# Minibinder interface with a Bacteroidota acyltransferase

The target is an acyltransferase from Bacteroidota.

Target sequence: MVEFLSKLILKLSGWKENGAFPEGNKFVVVAAPHTTAWDFIWGRLYYNSIGKSVKFMIKDKHMKFPFGPILKSLGAITVYSNTNSNYTQQMIAEFSQRDQFLLTITPEGTRQRVKRWRRGFYYIAKGAQVPIVLGYLDYEKKTLGTMAVFYPTDEVEADMKRIQAYYKNVKGKYPELFAGE

Starting binder sequence: GLSDEEIERAAEILASSPFSGLFGKALGSEKNFESKEERREAIKEKFEYLRENPEKVDEELLLVMAAATLLSP

Backbone model:
């Protein structure tokens, strides 16, 4: 039911898939550009429409009643700030404990011009030994999907530059807030 | 476009939703729907209208549908 309704909503809204989601059970999934809360809604509907159950990180302080159960139903995975483990280590452990895990990450808030993306998603993928799905929403073309599947190497600076280059011409809803690079 | 089968299925699902009461306003209807069958027919007619008038799809309708979809078990 959620898959069917998600497809219907995307059809009514005019969003079109360009770039299929890859086969496999474990990925870090980049969600970019991210310039509005509507990006979360369109992204969730897309992955539901293709039968994929995606997860995202939420800090433990936001998981309290009454919003915790709602966020969990939307795919929230709690991360804890008051532990010896950072968020990267916590997500690597989640990948090791699950048979299926699609972790969506926005590389950083883009409400301001940002010269560099945050690298947490990259280090999670490398540590968990999983590929990175380069997911996107392009509001100019009204397309969404997967641009590429990226396999981390040992060359982090080169890898980050190659990943960001995929997004050079992708337009968010407020493109002045997304610098690309 | 939407097929007749897609419209029928969508109307059945949405009329049964816990959020079905919110569709009256989002559909532009001032009627209170007394039964599932009345809600289903109203939703079906709206989708038939939107199939012929796609520019009339608005963000309020999409938001209500998204909430019904994403917040349902």
């Amino acid at each position: 039911m959620v898959e069917f309704l998600s497809k219907l909503i995307l059809k009514l809204s005019g969003w079109k898939e360009n770039g299929a989601f890859p086969e496999g059970n474990k990925f870090v999934v980049v969600a970019a550009p991210h310039t509005t809360a509507w990006d979360f809604i369109w992204g969730r509907l897309y992955y539901n429409s293709i039968g994929k159950s995606v997860k995202f990180m939420i800090k433990d302080k936001h998981m309290k009643f009454p919003f915790g159960p709602i966020l969990k139903s939307l795919g929230a995975i709690t991360v804890y700030s008051n532990t010896n483990s950072n968020y990267t280590q916590q997500m690597i452990a989640e990948f090791s404990q699950r048979d299926q895990f699609l972790l969506t990450i926005t590389p950083e808030g883009t409400r301001q011009r940002v010269k560099r993306w945050r690298r947490g998603f990259y280090y999670i993928a490398k540590g968990a030994q999983v590929p990175i799905v380069l997911g996107y929403l392009d509001y100019e073309k009204k397309t969404l999907g997967t641009m590429a599947v990226f396999y981390p190497t040992d060359e982090v600076e080169a890898d980050m530059k190659r990943i960001q280059a995929y997004y050079k011409n992708v337009k968010g809803k407020y493109p002045e807030l997304f610098a690309g690079e | 476009g939407l097929s007749d089968e897609e419209i029928e299925r969508a109307a059945e699902i949405l009329a049964s939703s816990p959020f079905s009461g919110l569709f009256g306003k989002a559909l532009g209807s001032e009627k209170n729907f007394e039964s599932k069958e009345e809600r289903r027919e109203a939703i079906k007619e709206k989708f038939e209208y939107l199939r012929e008038n796609p520019e009339k799809v608005d963000e309020e309708l999409l938001l209500v549908m998204a909430a019904a979809t994403l917040l349902s078990p």

All structures and outcomes here come from computed predictions, not from measurements.

## The target's N-terminal end

Once I to L at position 13, L to V at position 50 and L to M at position 63 are introduced, the binder's predicted interaction with the target strengthens. In binder helix 1, L13 keeps the contacts with target M1, F4 and L5. V50 in helix 3 newly grazes target L12, and M63 in helix 4 stays against target W38. A closer hydrophobic fit may be responsible, though no single replacement can be credited. This mutant becomes the working design.

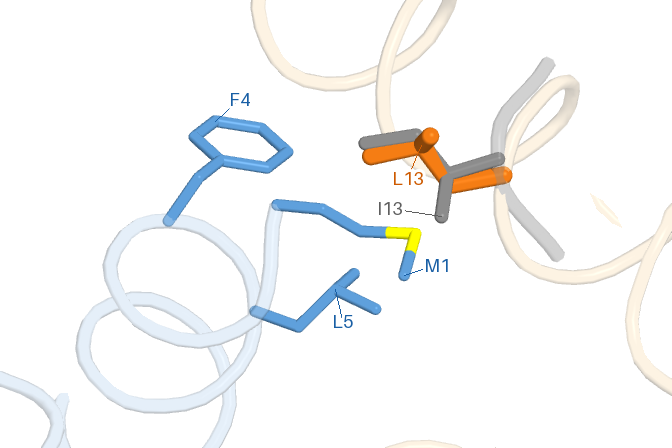
I to L at position 13 beside target M1, F4 and L5, with the old side chain gray, the new one orange and target residues blue. Here and below, any dashes link polar atoms that lie close in one sampled model; some don't hold up in repeat predictions, and the text doesn't count them.

Predicted affinity following L to W at position 13, L to F at position 70 and L to W at position 71 falls sharply relative to the working design. The binder's leucines touch target M1, F4 and L5, target L45, and target L74, respectively. With three aromatic rings in their place, the binder cannot be positioned reliably, perhaps because of crowding.

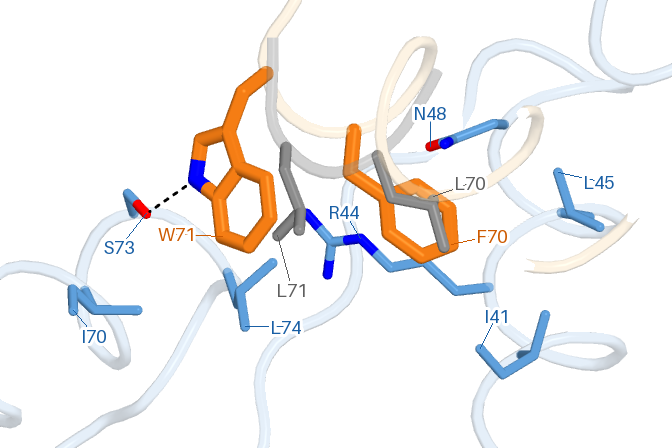
L to F at position 70 and L to W at position 71, near target R44, L45 and L74.

With E to Q at position 6, L to I at position 13, E to Y at position 59 and L to Y at position 70, the binder is expected to fall far short of the working design. No dependable complex emerges. Binder E6 loses the charge behind its salt bridge to target K11, and a larger, more polar residue replaces the leucine beside target L45, but the cause is unresolved.

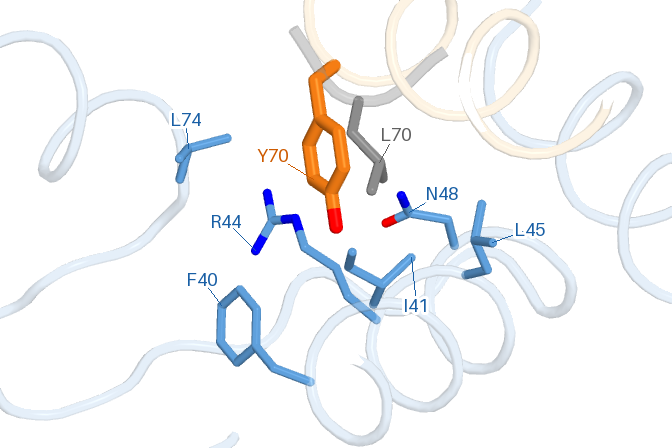
L to Y at position 70, near target I41, R44 and L45.

Once R to L at position 9, L to K at position 13, F to Y at position 47 and P to R at position 73 are introduced, the modelled interaction weakens greatly. The binding arrangement becomes uncertain. The lysine brings a charge to the site facing nonpolar target M1, F4 and L5, and the tyrosine adds a hydroxyl near target L8 and L12. Either could be costly.

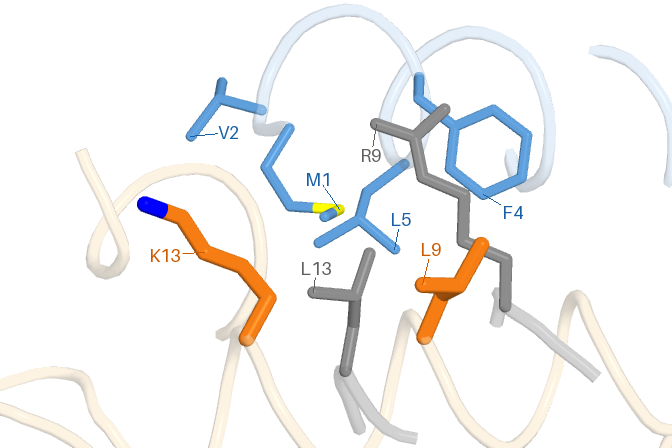
L to K at position 13 and R to L at position 9, near target M1, F4 and L5.

Computed affinity drops steeply following A to L at position 10, L to Y at position 13 and L to F at position 62, and the binder has no trustworthy placement. All three enlarge residues already touching the target: binder A10 meets target F4, L13 meets target M1, F4 and L5, and L62 meets target L12 and S13. There may be too little room.

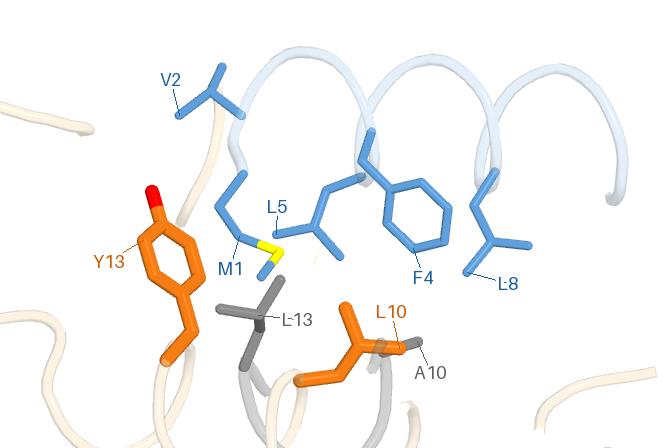
L to Y at position 13 and A to L at position 10, near target F4, L5 and L8.

With L to F at position 14, the binder is predicted to outbind the working design. Both side chains rest against target L5 from helix 1, and the ring probably covers more of it. Binder L2 also gains target K11 and binder L70 gains target R44, while binder M65 loses target L8. F14 is carried forward.

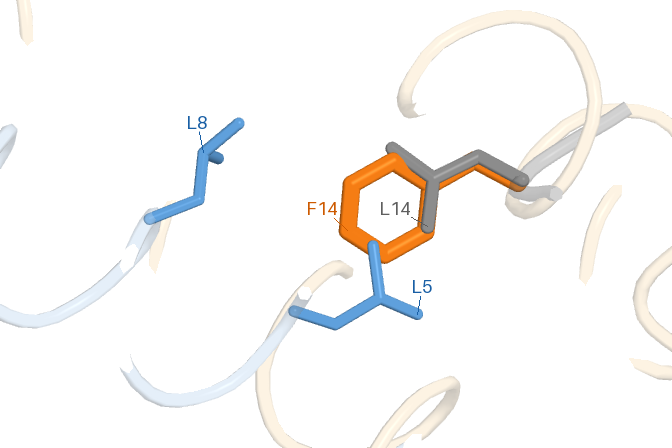
L to F at position 14, beside target L5 and L8.

## Binder loops and helix 4

Once G to E at position 1 is introduced, the predicted interaction persists essentially unaltered. Either residue only brushes target K11, and the new acid forms no salt bridge. A hydrogen bond appears between binder E59 and target W38 without evident benefit. The working design keeps G1.

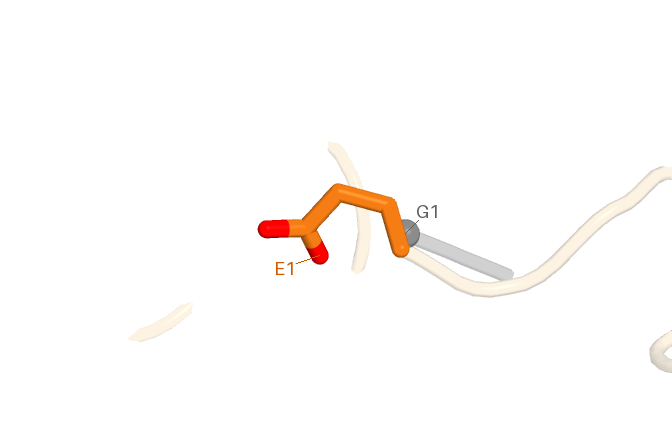
G to E at position 1, with no target residue near enough to be drawn.

Predicted affinity following V to L at position 57 increases. In this binder loop, valine hardly reaches target L12, whereas leucine settles against target L12 and S13, so the extra length plausibly fills a gap. Nearby, binder V50 engages target L12, L62 shifts from target S13 to W38, E59 hydrogen-bonds to target W38, and M65 loses target L12. L57 joins the working design.

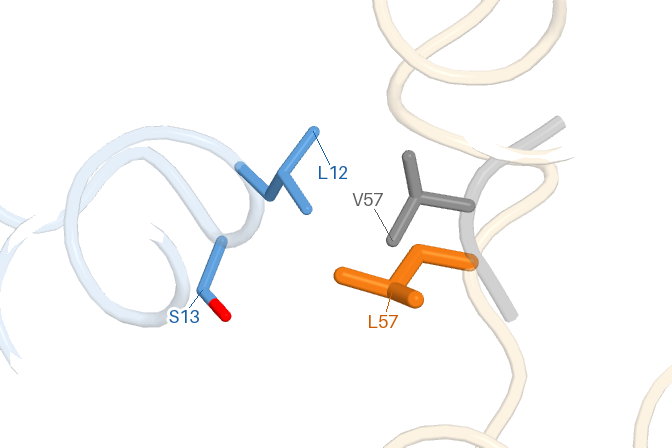
V to L at position 57, beside target L12 and S13.

With E to D at position 6, E to K at position 59, T to S at position 69 and P to A at position 73, the binder is expected to underperform the working design badly. Binder D6 lacks the salt bridge to target K11, and K59 lacks the hydrogen bond to target W38. S69 trades nonpolar contact with target V2 and L5 for a hydrogen bond to target S6, and A73 loses a faint contact with target M1. Any of these losses could contribute.

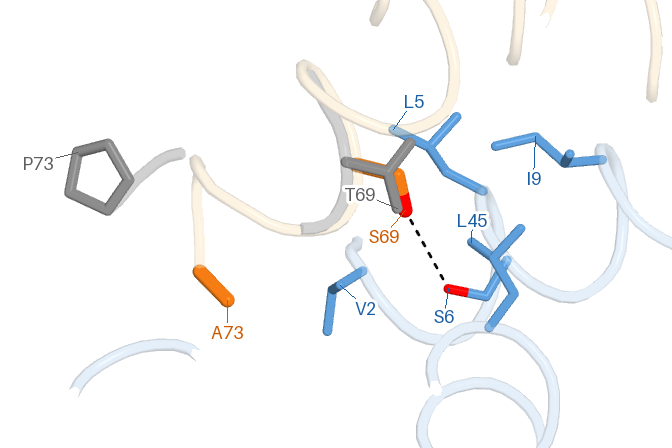
T to S at position 69 and P to A at position 73, near target V2, L5 and S6.

## Around target F4 and K11

Once L to F at position 13 is introduced, the modelled interaction weakens. The ring keeps target M1 and L5 but loses F4, and the salt bridge from binder E6 to target K11 disappears. This lone replacement suggests that leucine's shape suits the site better than a flat ring. L13 stays.

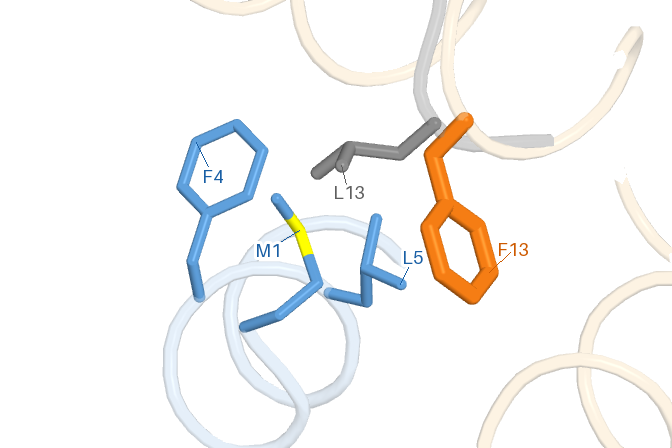
L to F at position 13, beside target M1, F4 and L5.

Computed affinity falls heavily following E to Q at position 6, A to M at position 10, E to M at position 59 and M to I at position 65. No reliable complex is obtained. The mutant removes the acids that pair with target K11 and W38, adds bulk against target F4 and L8, and puts a β-branched residue beside target I9. Their effects cannot be separated.

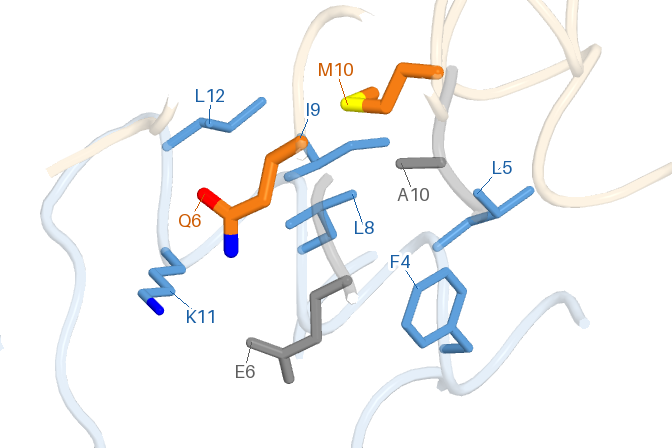
A to M at position 10 and E to Q at position 6, near target F4, L8 and K11.

With E to D at position 6, S to K at position 29, F to L at position 47 and S to H at position 72, the binder is predicted to outperform the working design. Binder D6 keeps target F4 but loses the K11 salt bridge, while L47 gives up target L8 and only skims L12. Binder K29 and H72 make no lasting target contact, and T69 gains target S6. These contacts do not explain the gain, though the salt bridge appears dispensable. All four replacements are carried forward.

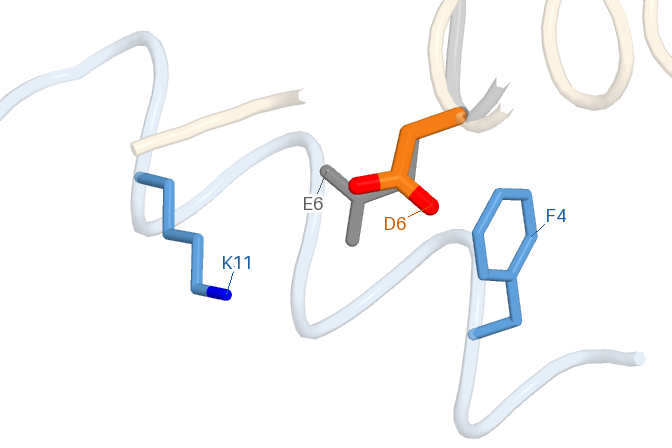
E to D at position 6, near target F4 and K11.

## Around target I9, L12 and W38

Once A to E at position 10, F to Y at position 14, L to Q at position 57 and L to F at position 62 are introduced, the predicted interaction weakens drastically, leaving the binder's placement in doubt. The first three put polar groups where the binder touches target F4, L5, L8 and L12, which may carry a desolvation cost. The fourth adds bulk against target W38 and W42.

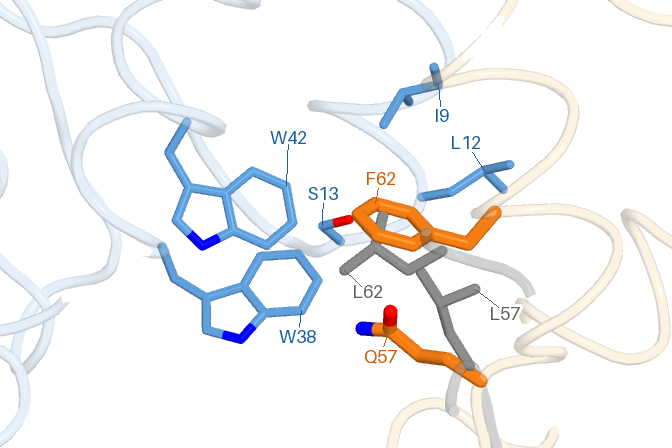
L to F at position 62 and L to Q at position 57, near target L12, S13, W38 and W42.

Predicted affinity following D to N at position 6 is roughly maintained. Both residues lie against target F4, so the negative charge seems unnecessary here. Binder F14 and T69 pick up target I9, while T69 loses target S6. D6 is retained.

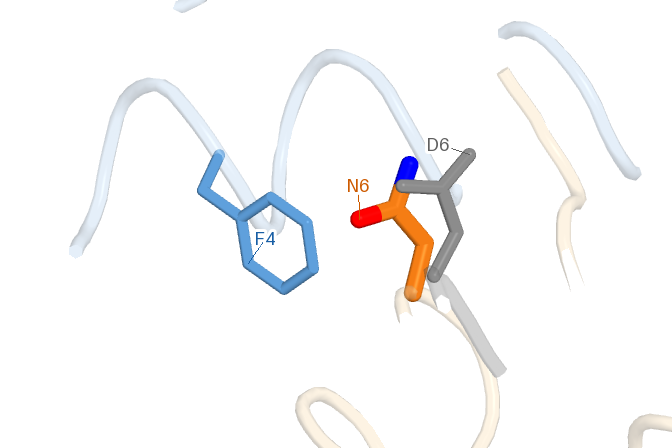
D to N at position 6, beside target F4.

With R to L at position 9, V to M at position 50 and P to L at position 54, the binder is expected to trail the working design by a wide margin. Binder L9 keeps target F4, M50 keeps target L12, and L54 touches that leucine more fully than proline does. However, binder L57 loses target L12 and L62 loses target W42. The larger side chains may displace a well-seated neighbor.

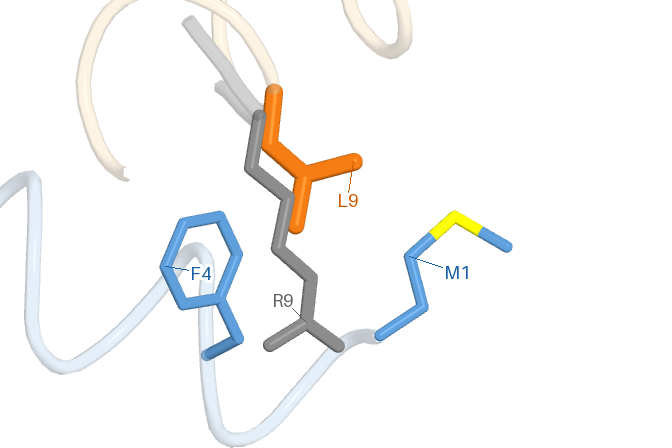
R to L at position 9, near target M1 and F4.

Once L to F at position 2, D to S at position 6 and L to F at position 47 are introduced, the modelled interaction weakens markedly. Binder F2 keeps target L8, K11 and L12, S6 keeps target F4, and F47 regains target L8 and L12. Two rings might compete for the same leucines, but the contacts offer no clear explanation.

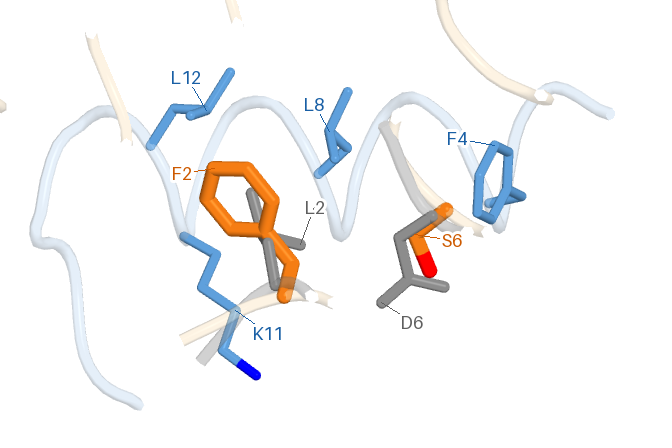
L to F at position 2 and D to S at position 6, near target F4, L8, K11 and L12.

Computed affinity following A to I at position 66 holds about steady. From helix 4, alanine only grazes target I9 and I41, whereas isoleucine meets both and adds target W38 and L45. Binder L57 loses target S13, and T69 swaps target S6 for I9. The added contact brings no clear benefit, and A66 remains.

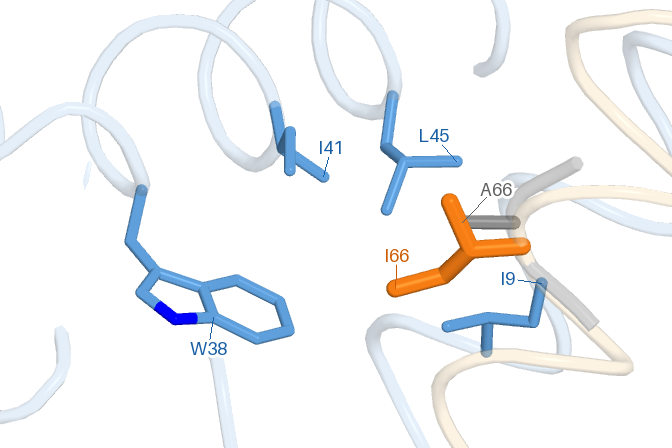
A to I at position 66, among target I9, W38, I41 and L45.

With L to P at position 2, the binder is predicted to track the working design closely. Proline touches the same target residues, L8, K11 and L12, so a compact nonpolar ring seems sufficient in this loop. L2 is kept.

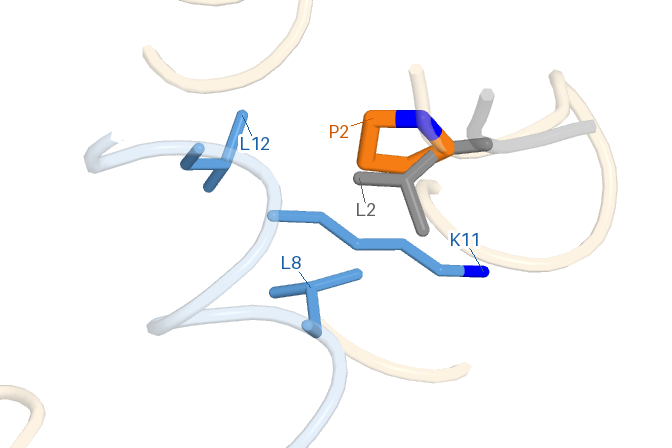
L to P at position 2, beside target L8, K11 and L12.

## The whole interface

The best design overall carries D6, L13, F14, K29, L47, V50, L57, M63 and H72. It is predicted to bind far better than the starting binder, with a confidently modelled interface.

Final binder sequence: GLSDEDIERAAELFASSPFSGLFGKALGKEKNFESKEERREAIKEKLEYVRENPEKLDEELLMVMAAATLLHP

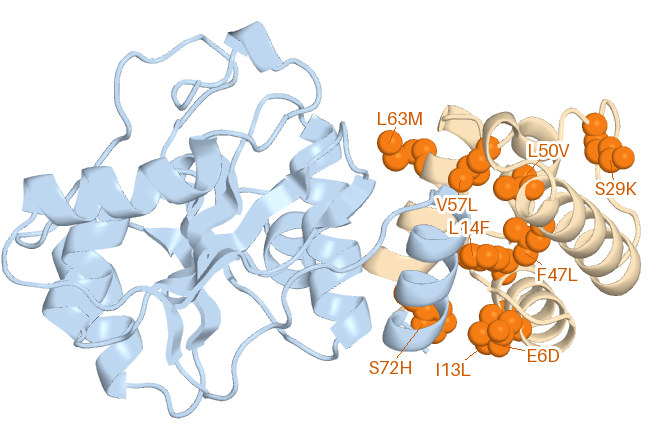
The final complex, with the target pale blue, the binder pale orange and side chains that differ from the start as orange spheres.

The predictions favor a closely fitted, mostly nonpolar surface over the target's N-terminal helix. The clearest preferences, each from a single replacement, are binder L13 over phenylalanine against target M1, F4 and L5, binder F14 over leucine against target L5, and binder L57 over valine against target L12 and S13. Binder R9, A10 and V50 fill out this patch. Position 2 accepts leucine or proline, and position 6 accepts aspartate or asparagine, with no apparent need for a salt bridge to target K11.

Binder helix 4 supplies the rest, mainly through aliphatic side chains. L62 and M63 meet target W38, M65 meets target I9, T69 meets target V2, L5 and S6, L70 meets target R44 and L45, and L71 meets target L74. Position 66 tolerates alanine or isoleucine.

The predictions argue against an aromatic ring at binder position 13. They also suggest avoiding rings at positions 62, 70 and 71, larger residues at position 10, polar groups at positions 13, 14 and 57, and extra bulk around target L12 from positions 2, 47, 50 and 54, although that evidence comes only from mutants with several replacements.